# A minibinder on a Cache domain: reading the interface one mutation at a time

## The starting design and how it sits

The target is a Cache domain-containing protein from Pseudomonadota; the sequence may cover just one domain of it. Cache domains are best known as extracellular sensor modules in bacteria.

Target sequence: MGTPEEAQAMSQKAAALVNEKGEEAFGVFAAKDGGFIEKDLYVFCMDLEGNMLSHAVKPDLVGKNLKDFNKYGDHLFQDMIKVASDSGEGWVDYKWPYPGSDEVKDKTSYIIKNDKGFFCGVGAYK

The binder is a minibinder of 64 residues.

Starting design: RSFKEYAEELKELAKMPPSEEIEREMERVHSEAVEANKGKPLSAEFKEFRRALNNLIKKLGLSY

This is the structural model for those sequences.
């Protein structure tokens, strides 16, 4: 399993790539050999209105507005939007399914707002 | 097919009365659009698609 330290490092790399390449980064995040899918670590990106822009594991979320999502008992994306808007970056704790499974686990993601006006995150399961 | 073409399909579905059939069609269109257009979520066509998608979700009374 990926560690929080590994998740933060990947999140920082993801933000740097977005700052450098803009939307071209999304193809890299989705690619199995792009350096952004390792163990259970993956990148997701969302704008400040709550629209999912990229999700390496659940591409069927792309395009949906998830601001009010609470299926697992919390408003995790509202928490993320607040961190991105208020602090620019930080940790958010929430519940999310494990990749390839219906098992909902505790997760912590490091969220970073980029200079393109949206944020990406990478999380570690607990 | 492009996000624009899928957006037009969603707009047509939004003109119909809400039903489970319309929900299933929305999900098919959404899944196909995302698969066919990987890596293009900042394009103007994607923005048009997501507006159509979220409008239809709202009309169907759905939440995630």
């Amino acid at each position: 399993m990926g560690t929080p330290e590994e998740a933060q490092a990947m999140s920082q790399k993801a933000a740097a790539l977005v700052n450098e390449k803009g939307e071209e980064a999304f193809g890299v995040f989705a690619a199995k050999d792009g350096g952004f899918i390792e163990k259970d670590l993956y990148v997701f990106c969302m704008d400040l209105e709550g629209n999912m822009l990229s999700h390496a594991v659940k591409p069927d979320l792309v395009g949906k507005n998830l601001k009010d999502f609470n299926k697992y008992g919390d408003h995790l994306f509202q928490d993320m939007i607040k961190v991105a808007s208020d602090s620019g970056e930080g940790w958010v704790d929430y519940k999310w399914p494990y990749p390839g499974s219906d098992e909902v686990k505790d997760k912590t993601s490091y969220i970073i707002k980029n200079d393109k006006g949206f944020f990406c995150g990478v999380g570690a399961y607990k | 097919r492009s996000f624009k073409e899928y957006a037009e399909e969603l707009k047509e579905l939004a003109k119909m009365p809400p039903s489970e059939e319309i929900e299933r069609e929305m999900e098919r269109v959404h899944s196909e659009a995302v698969e066919a257009n990987k890596g293009k979520p900042l394009s103007a066509e994607f923005k048009e698609f997501r507006r159509a998608l979220n409008n239809l979700i709202k009309k169907l009374g759905l939440s995630y």

Structures and shifts in binding alike are computed here, not measured at the bench, and whether any of these designs really binds is unknown.

The binder lies across a mixed surface. On the target, a helix offers Glu23 and Phe26, neighboring strands offer Asp47, Asn51 and Leu53, and a loop running from Val62 to Asn70 supplies much of the rest, including Lys64.

The binder meets this surface with its second and third helices, the loop between them, and its C-terminal tail. From helix 2, His30 contacts target Asp60 and Lys64 and hydrogen-bonds to the backbone of Val62, while Val34 rests on Pro59 and Val62. In the connecting loop, Pro41 and Leu42 cover target Phe26 and Leu53, with Leu42 also reaching Glu23 and Phe118. Helix 3 brings Phe46 against Val62 and Gly63, Arg50 to Asp47, and Leu53, Asn54 and Ile57 to the loop around Lys64. The terminal Tyr64 closes the far edge. Both chains have a residue 53 and a residue 64, so the text says which is meant.

## Tyr64Asp

The first mutation is at the binder's C-terminus. Tyr64 hydrogen-bonds to target Lys64 and packs against Lys64, Leu66 and Phe69. Asp is much smaller, acidic and not aromatic.

The mutation is predicted to be neutral, so the starting design remains the baseline. Asp64 keeps only its contact with Phe69. The tail probably contributes little to predicted binding in this design, since most of its contacts can go without a clear cost.

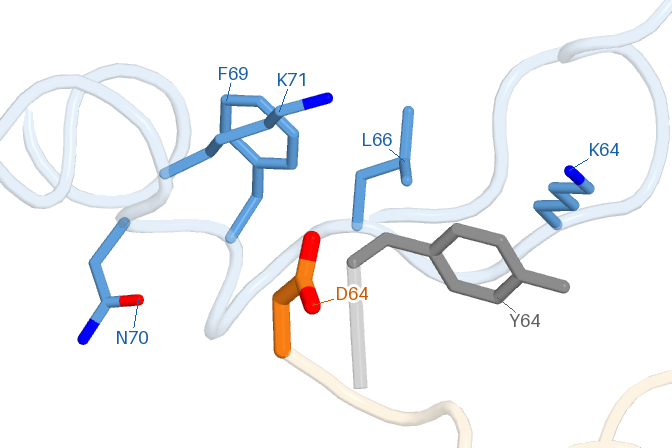
Close-up of Tyr64Asp, with the old side chain in gray, the new one in orange and target residues including Lys64, Leu66 and Phe69 in blue. Here and below, any dashes link polar atoms that lie close in one sampled model; only those that persist from model to model count as bonds in the text.

## Leu53Met

Binder Leu53 sits on helix 3 and packs against target Gly63 and Lys64. Met is also hydrophobic, but longer and more flexible.

This candidate is predicted to be strongly damaging, and the baseline does not change. The model no longer settles on a reliable placement for the binder, so there are no new contacts to interpret. One possible reason is that Leu's compact shape suits the space over Gly63 better than a longer chain does.

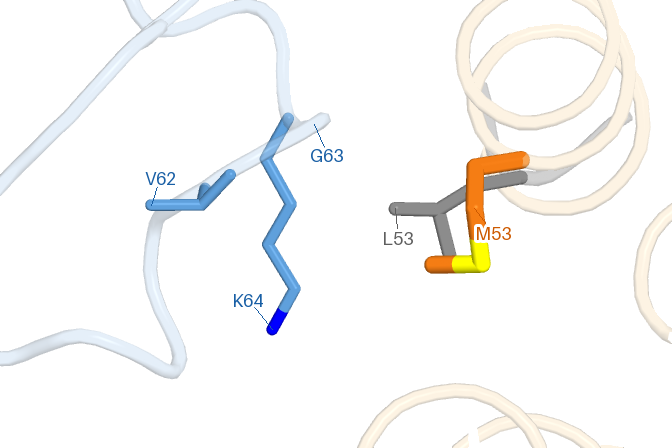
Close-up of Leu53Met beside target residues Val62, Gly63 and Lys64.

## Asn54His

Next along helix 3, the side chain of Asn54 hydrogen-bonds to the backbone of target Gly63 and Asn65, and it packs on Lys64 and Asn65. His is still polar, but it replaces a small amide with a larger ring.

Predicted binding weakens greatly, and the starting design stays in place. Again the complex has no dependable modelled arrangement. The likely problem is size and shape: a ring may not fit where the small amide does.

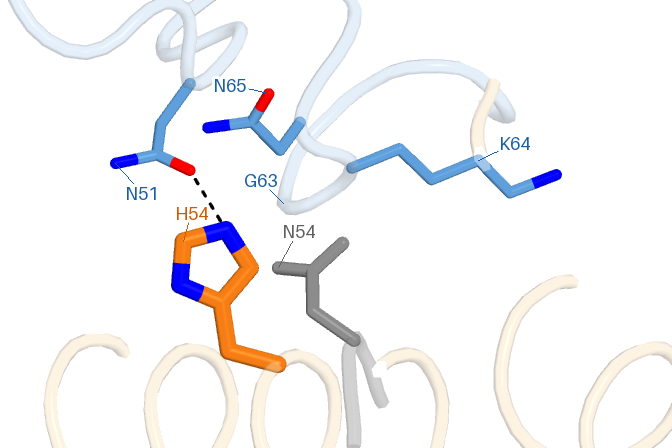
Close-up of Asn54His with target residues Asn51, Gly63, Lys64 and Asn65.

## Arg50Phe

Arg50, also on helix 3, forms a salt bridge with target Asp47 and packs on Asn51 and Gly63. Phe can offer hydrophobic and aromatic contact but carries no charge.

The mutation is predicted to be highly deleterious, and it is not carried forward. The binder's position becomes uncertain in the model, so the new side chain's surroundings can't be read. Losing the positive charge that pairs with Asp47 is a plausible cause.

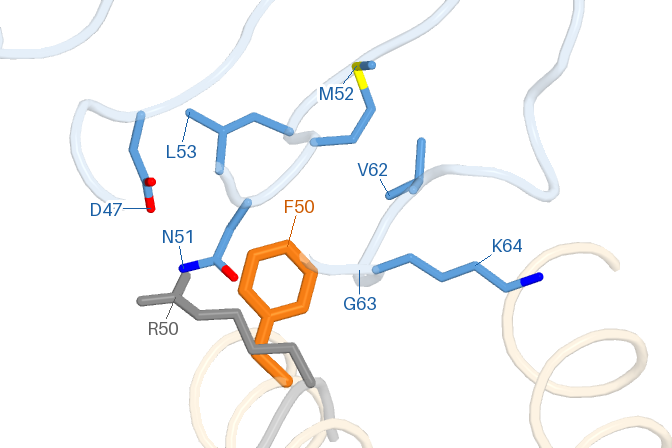
Close-up of Arg50Phe near target residues Asp47, Asn51, Leu53 and Gly63.

## His30Gln

On helix 2, His30 packs on target Asp60 and Lys64, and its side chain hydrogen-bonds to the backbone of Val62. Gln swaps the ring for a flexible chain ending in an amide.

This candidate is predicted to be strongly advantageous and becomes the new baseline. Gln30 hydrogen-bonds to the backbone of Pro59, Asp60 and Val62 and still packs on Asp60. Elsewhere, binder Glu27 gains a salt bridge with target Lys64, while Pro41 gives up its contacts with Phe26 and Leu53, and Leu42 loses Phe118. The gain probably reflects how well a flexible polar amide serves this stretch of exposed backbone, perhaps helped by the new salt bridge.

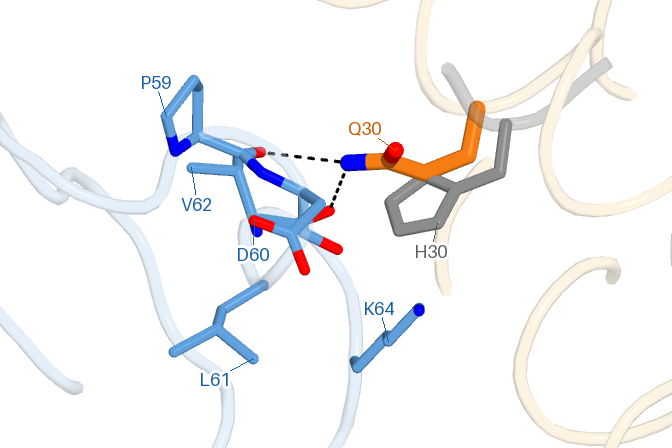
Close-up of His30Gln with target residues Pro59, Asp60, Val62 and Lys64.

## Glu27Leu

In the new baseline, Glu27 on helix 2 makes a salt bridge with target Lys64. Leu is of broadly similar size but is hydrophobic and uncharged.

Binding is predicted to weaken severely, so the His30Gln design remains the baseline. The model finds no trustworthy placement for this candidate. The loss of a negative charge facing Lys64 is the simplest explanation, since Leu cannot replace that attraction.

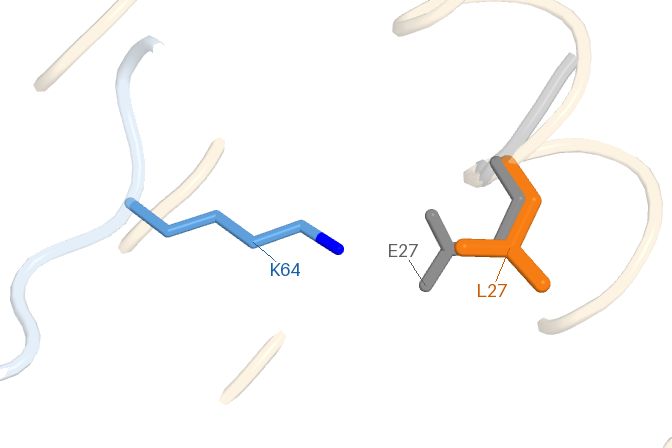
Close-up of Glu27Leu near target Lys64, with the variant laid onto the earlier design's pose.

## Leu42Met

Leu42 lies in the loop between helices 2 and 3. Its backbone hydrogen-bonds to target Glu23, and it packs on Glu23, Phe26 and Leu53. Met keeps the hydrophobic character but is longer and more flexible.

The mutation is predicted to be plainly deleterious, and the baseline holds. Met42 contacts target Leu53 and Phe118, but the backbone hydrogen bond to Glu23 is gone, as is the packing on Glu23 and Phe26. Those losses probably outweigh the contact with Phe118.

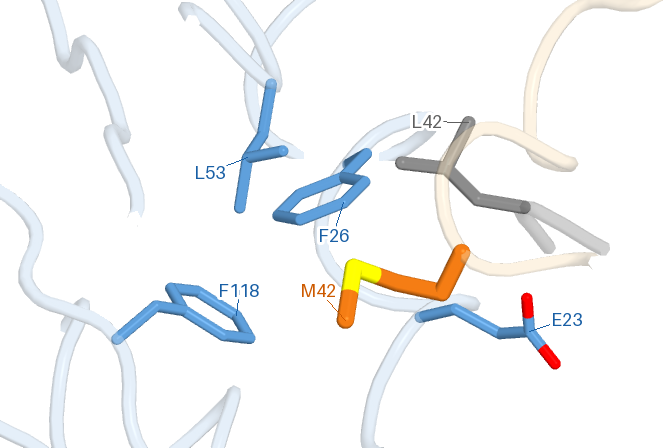
Close-up of Leu42Met among target residues Glu23, Phe26, Leu53 and Phe118.

## Pro41Arg

Just before Leu42, Pro41 packs only on target Glu24 in the current baseline. Arg introduces a long, flexible, positively charged side chain in place of a compact, rigid one.

This candidate is predicted to strengthen binding clearly, and it becomes the baseline, now carrying both His30Gln and Pro41Arg. The backbone of Arg41 hydrogen-bonds to Glu23, while its side chain hydrogen-bonds to the backbone of target Leu53 and packs on Phe26 and Val62. Leu42 trades its contact with target Leu53 for one with Phe118, and a backbone hydrogen bond between binder Tyr64 and target Asn70 disappears. Arg's length and polarity likely let it reach contacts that Pro cannot.

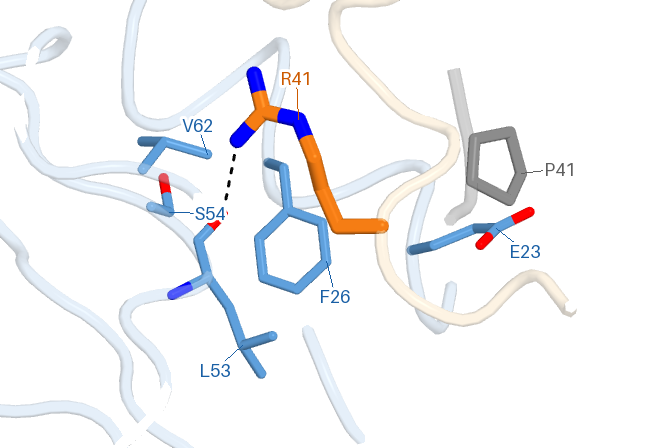
Close-up of Pro41Arg with target residues Glu23, Phe26, Leu53 and Val62, the old binder laid onto the new pose.

## Gln30His

This mutation returns position 30 to its starting residue, now with Arg41 present. Gln30 hydrogen-bonds to the backbone of target Pro59, Asp60 and Val62 and packs on Asp60.

The reversal is predicted to be strongly damaging, so Gln30 stays in the baseline. His30 packs on Asp60 and Lys64 but hydrogen-bonds only to the backbone of Val62, and the salt bridge between Glu27 and target Lys64 is lost. This mirrors the earlier exchange and suggests that the preference for the flexible amide does not depend on Pro41.

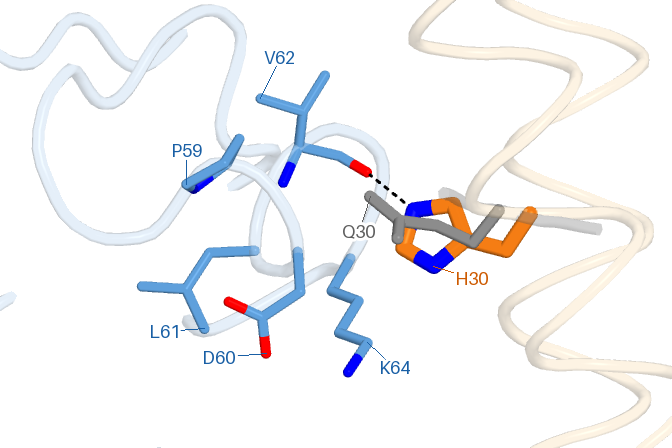
Close-up of Gln30His with target residues Pro59, Asp60, Val62 and Lys64.

## Tyr64Met

Back at the C-terminus, Tyr64 hydrogen-bonds to target Lys64 and packs on Lys64, Leu66 and Phe69. Met is hydrophobic and flexible, with neither the ring nor the hydroxyl.

The change is predicted to be tolerated, with no meaningful shift in binding, and the baseline is kept. Met64 still packs on Lys64 and Leu66 but loses Phe69 and the hydrogen bond. Its remaining hydrophobic contact may be enough at this edge.

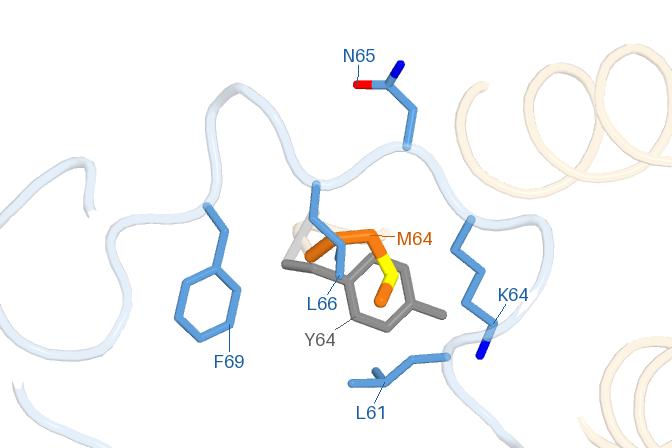
Close-up of Tyr64Met with target residues Lys64, Leu66 and Phe69.

## Glu20Leu

Glu20 is on helix 2 and has no steady contact with the target. Leu exchanges its negative charge for a hydrophobic side chain.

Predicted binding is essentially unchanged, and Glu20 remains in the baseline. Leu20 makes no steady contact either, which fits a position that lies outside the working interface.

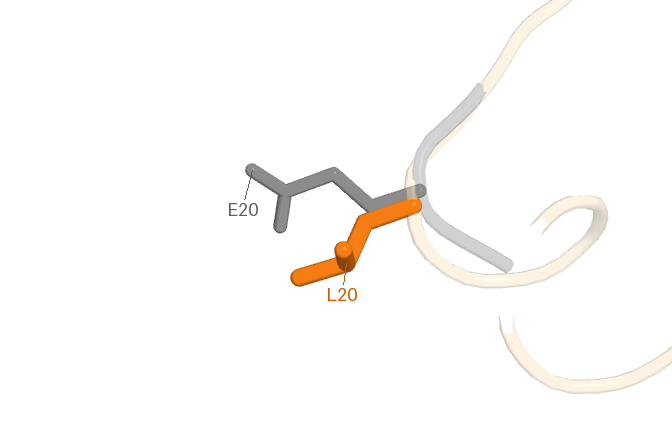
Close-up of Glu20Leu, where no target residue is close enough to be drawn.

## Asn54Asp

Asn54 still hydrogen-bonds through its side chain to the backbone of target Gly63 and Asn65 and packs on Lys64 and Asn65. Asp is nearly the same size, but replaces the neutral amide with a negative charge.

The mutation is predicted to be severely deleterious and is not adopted. Asp54 has no steady target contact. Phe46 also loses Val62, and binder Glu27 now lies near the like-charged Asp60, although the backbone of Lys40 gains a hydrogen bond to Glu23. Similar size is evidently not sufficient here; the neutral amide itself appears to matter.

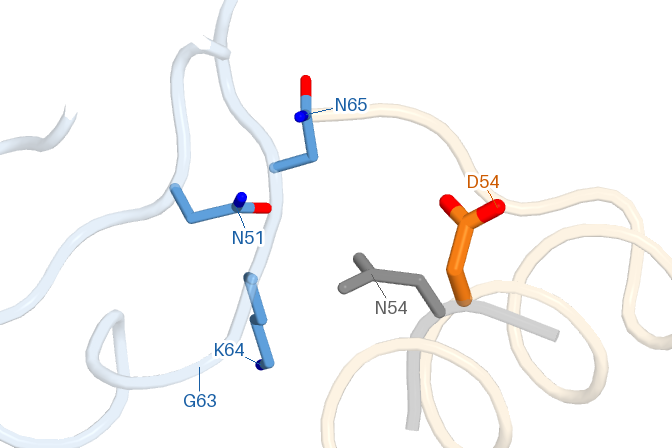
Close-up of Asn54Asp with target residues Asn51, Gly63, Lys64 and Asn65.

## Lys40Arg

Lys40, in the connecting loop, only grazes target Glu23. Arg preserves the positive charge with a bulkier end group.

This candidate is predicted to be neutral, leaving the baseline as it is. Arg40 has the same slight contact with Glu23, so the similar outcome is unsurprising for such a conservative exchange.

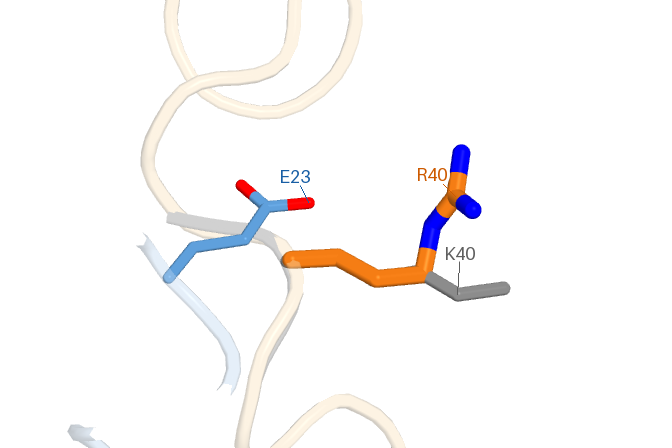
Close-up of Lys40Arg near target Glu23.

## Leu53Trp

Binder Leu53 continues to pack on target Gly63 and Lys64. Trp tests a much larger, aromatic side chain in the same place.

Binding is predicted to weaken dramatically, and Leu53 is retained. The modelled complex loses any well-defined arrangement. Trp's bulk is the likely difficulty, in keeping with a site that favors a compact hydrophobic residue.

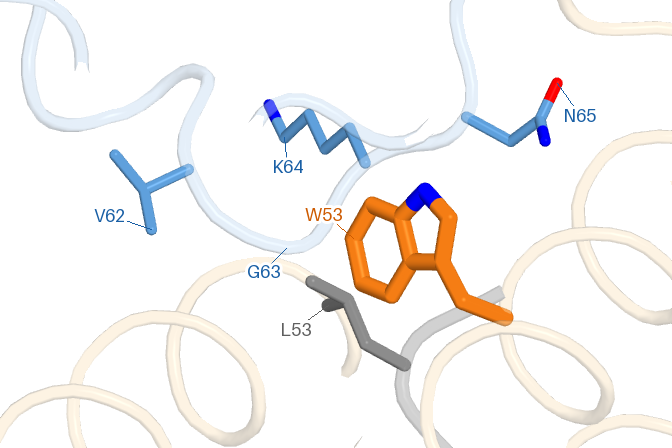
Close-up of Leu53Trp with target residues Val62, Gly63, Lys64 and Asn65.

## Asn54Ala

Here Asn54, with its hydrogen bonds to the backbone of Gly63 and Asn65, is cut back to Ala, which is small and has no polar side-chain group.

The truncation is predicted to be highly damaging, and the baseline stands. No stable docking arrangement emerges from the model. Ala should cause little crowding, so the lost hydrogen bonds are the more likely reason.

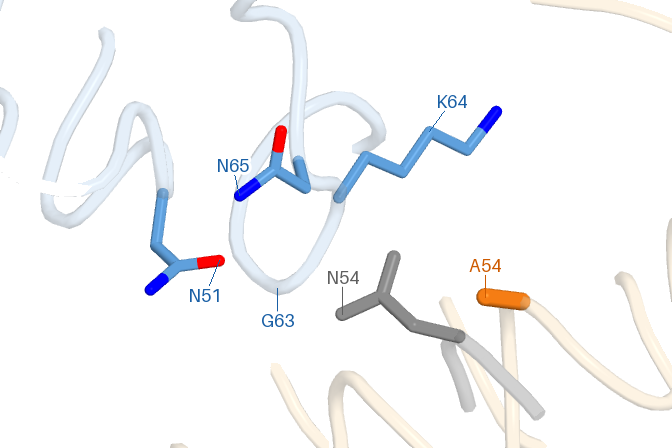
Close-up of Asn54Ala with target residues Asn51, Gly63, Lys64 and Asn65.

## Gln30Tyr

Gln30 hydrogen-bonds to the backbone of target Pro59, Asp60 and Val62. Tyr can also hydrogen-bond, but brings a large aromatic ring.

The result is predicted to be strongly deleterious, and Gln30 is kept. Tyr30 hydrogen-bonds to the backbone of Asp60 and Val62 and packs on Asp60, Val62 and Lys64. Around it, Glu27 loses its salt bridge with Lys64, and Val34 and Phe46 both lose Val62. New hydrogen bonds from the Lys40 backbone to Glu23 and from Asn54 to Asn51 do not compensate. The ring's bulk probably disturbs its neighbors.

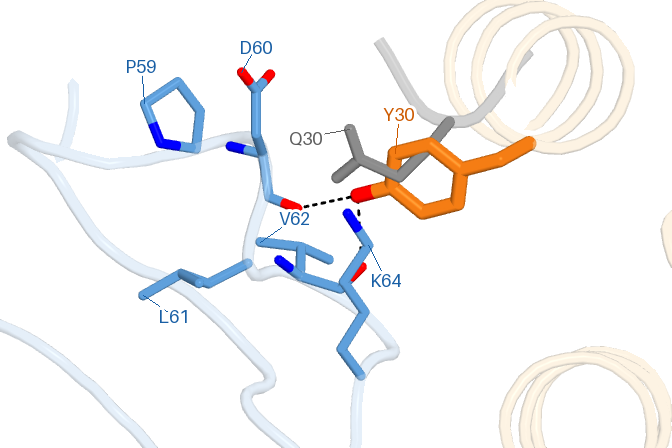
Close-up of Gln30Tyr with target residues Pro59, Asp60, Val62 and Lys64.

## Tyr64Phe

Phe retains the aromatic ring of Tyr64 but lacks the hydroxyl, and so cannot keep the side-chain hydrogen bond to target Lys64.

The mutation is predicted to be tolerated, neither helping nor hurting noticeably, and the baseline is unchanged. Phe64 still packs on Lys64, Leu66 and Phe69. That hydrogen bond therefore seems to add little to predicted binding.

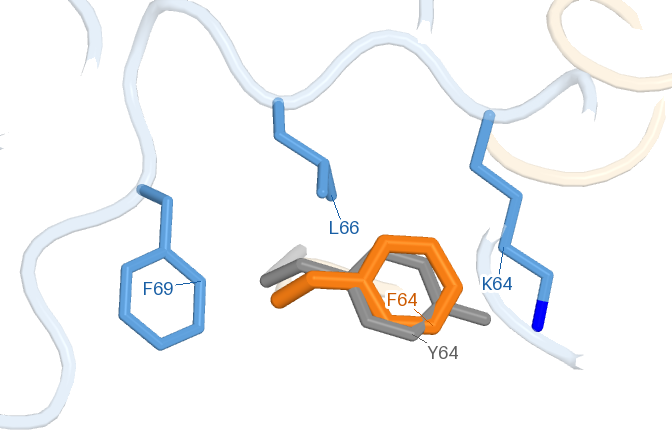
Close-up of Tyr64Phe with target residues Lys64, Leu66 and Phe69.

## Tyr64Glu

Glu replaces the aromatic Tyr64, with its contacts to Lys64, Leu66 and Phe69, by a flexible acidic chain.

This candidate is predicted to weaken binding plainly and is set aside. Glu64 makes only marginal contact with target Asp68, Phe69 and Asn70, and Glu27 loses its salt bridge with target Lys64. That second loss may explain why Glu fares worse than Asp did: Asp64 was tried in the starting design, which has no such salt bridge to lose.

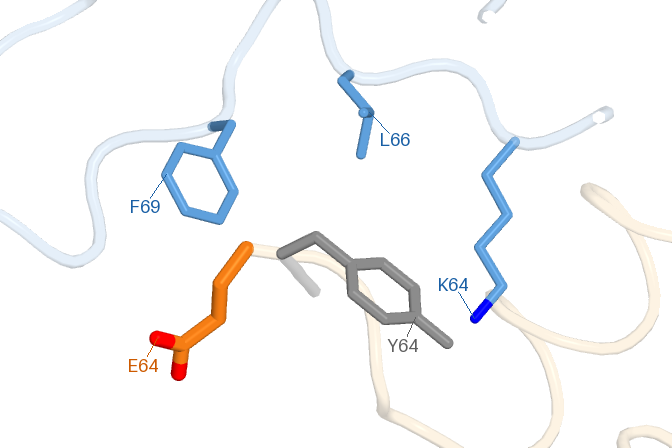
Close-up of Tyr64Glu with target residues Lys64, Leu66 and Phe69.

## Lys40Tyr

Lys40 makes only slight contact with target Glu23. Tyr removes the positive charge and adds an aromatic ring.

The mutation is predicted to be moderately damaging, so Lys40 stays. The backbone of Tyr40 gains a hydrogen bond to Glu23, so the listed contacts do not explain the decline. Loss of positive charge near Glu23 is one possibility.

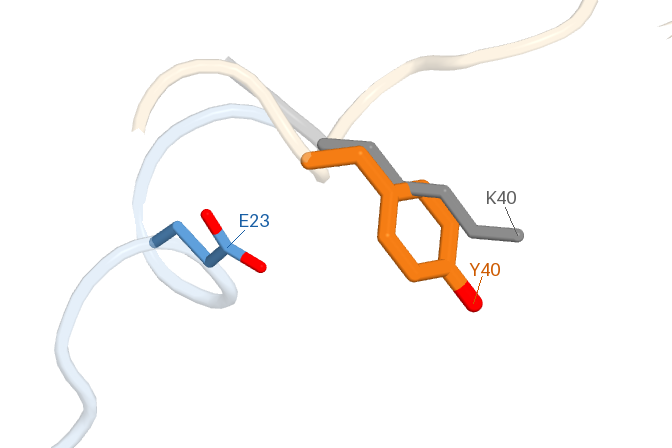
Close-up of Lys40Tyr near target Glu23.

## The best design

The best design is the baseline carrying His30Gln and Pro41Arg. It is predicted to bind far more strongly than the starting design.

Best design: RSFKEYAEELKELAKMPPSEEIEREMERVQSEAVEANKGKRLSAEFKEFRRALNNLIKKLGLSY

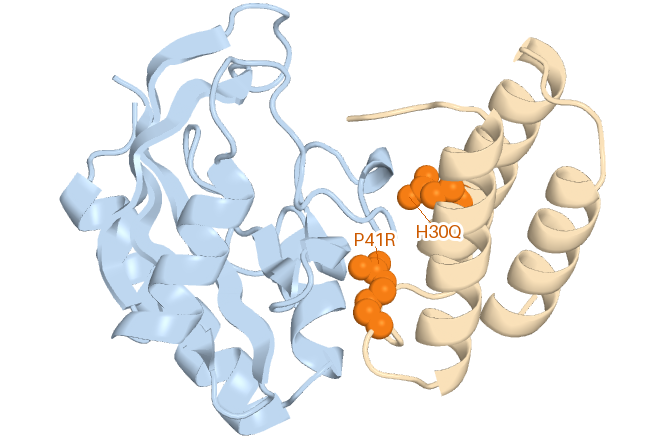
The whole complex, with the target in pale blue, the binder in pale orange and the side chains that differ from the start as orange spheres.

## What this target wants from a binder

The predictions favor a binder that treats the target's Pro59 to Asn65 stretch as the center of the interface and satisfies its exposed backbone with neutral, polar side chains. At binder position 30, Gln is preferred over both His and Tyr. At position 54, Asn is preferred over His, Asp and Ala, so neither similar size nor polarity alone is enough.

Charge matters where it has a partner. The predictions favor an acid at position 27, facing target Lys64, and Arg at position 50, facing target Asp47; the hydrophobic replacement tried at each is strongly damaging. Position 41 favors Arg over Pro, with a long side chain that reaches the backbone of target Leu53 and packs on Phe26 and Val62.

Hydrophobic contacts need the right shape as well as the right character. Leu is favored at position 53 over Met and Trp, and at position 42 over Met. Val34, Phe46 and Ile57 also line the interface, but no mutation tests them directly.

The edges are more forgiving. Position 64 accepts Tyr, Phe or Met, while acids there are less dependable: Asp is neutral in the starting design, but Glu is harmful in the improved one. Position 40 accepts Lys or Arg but not Tyr, and position 20 appears to lie outside the interface. The predictions advise against bulky rings at positions 30 and 54, loss of the paired charges at 27 and 50, and reshaping the Leu contacts at 42 and 53.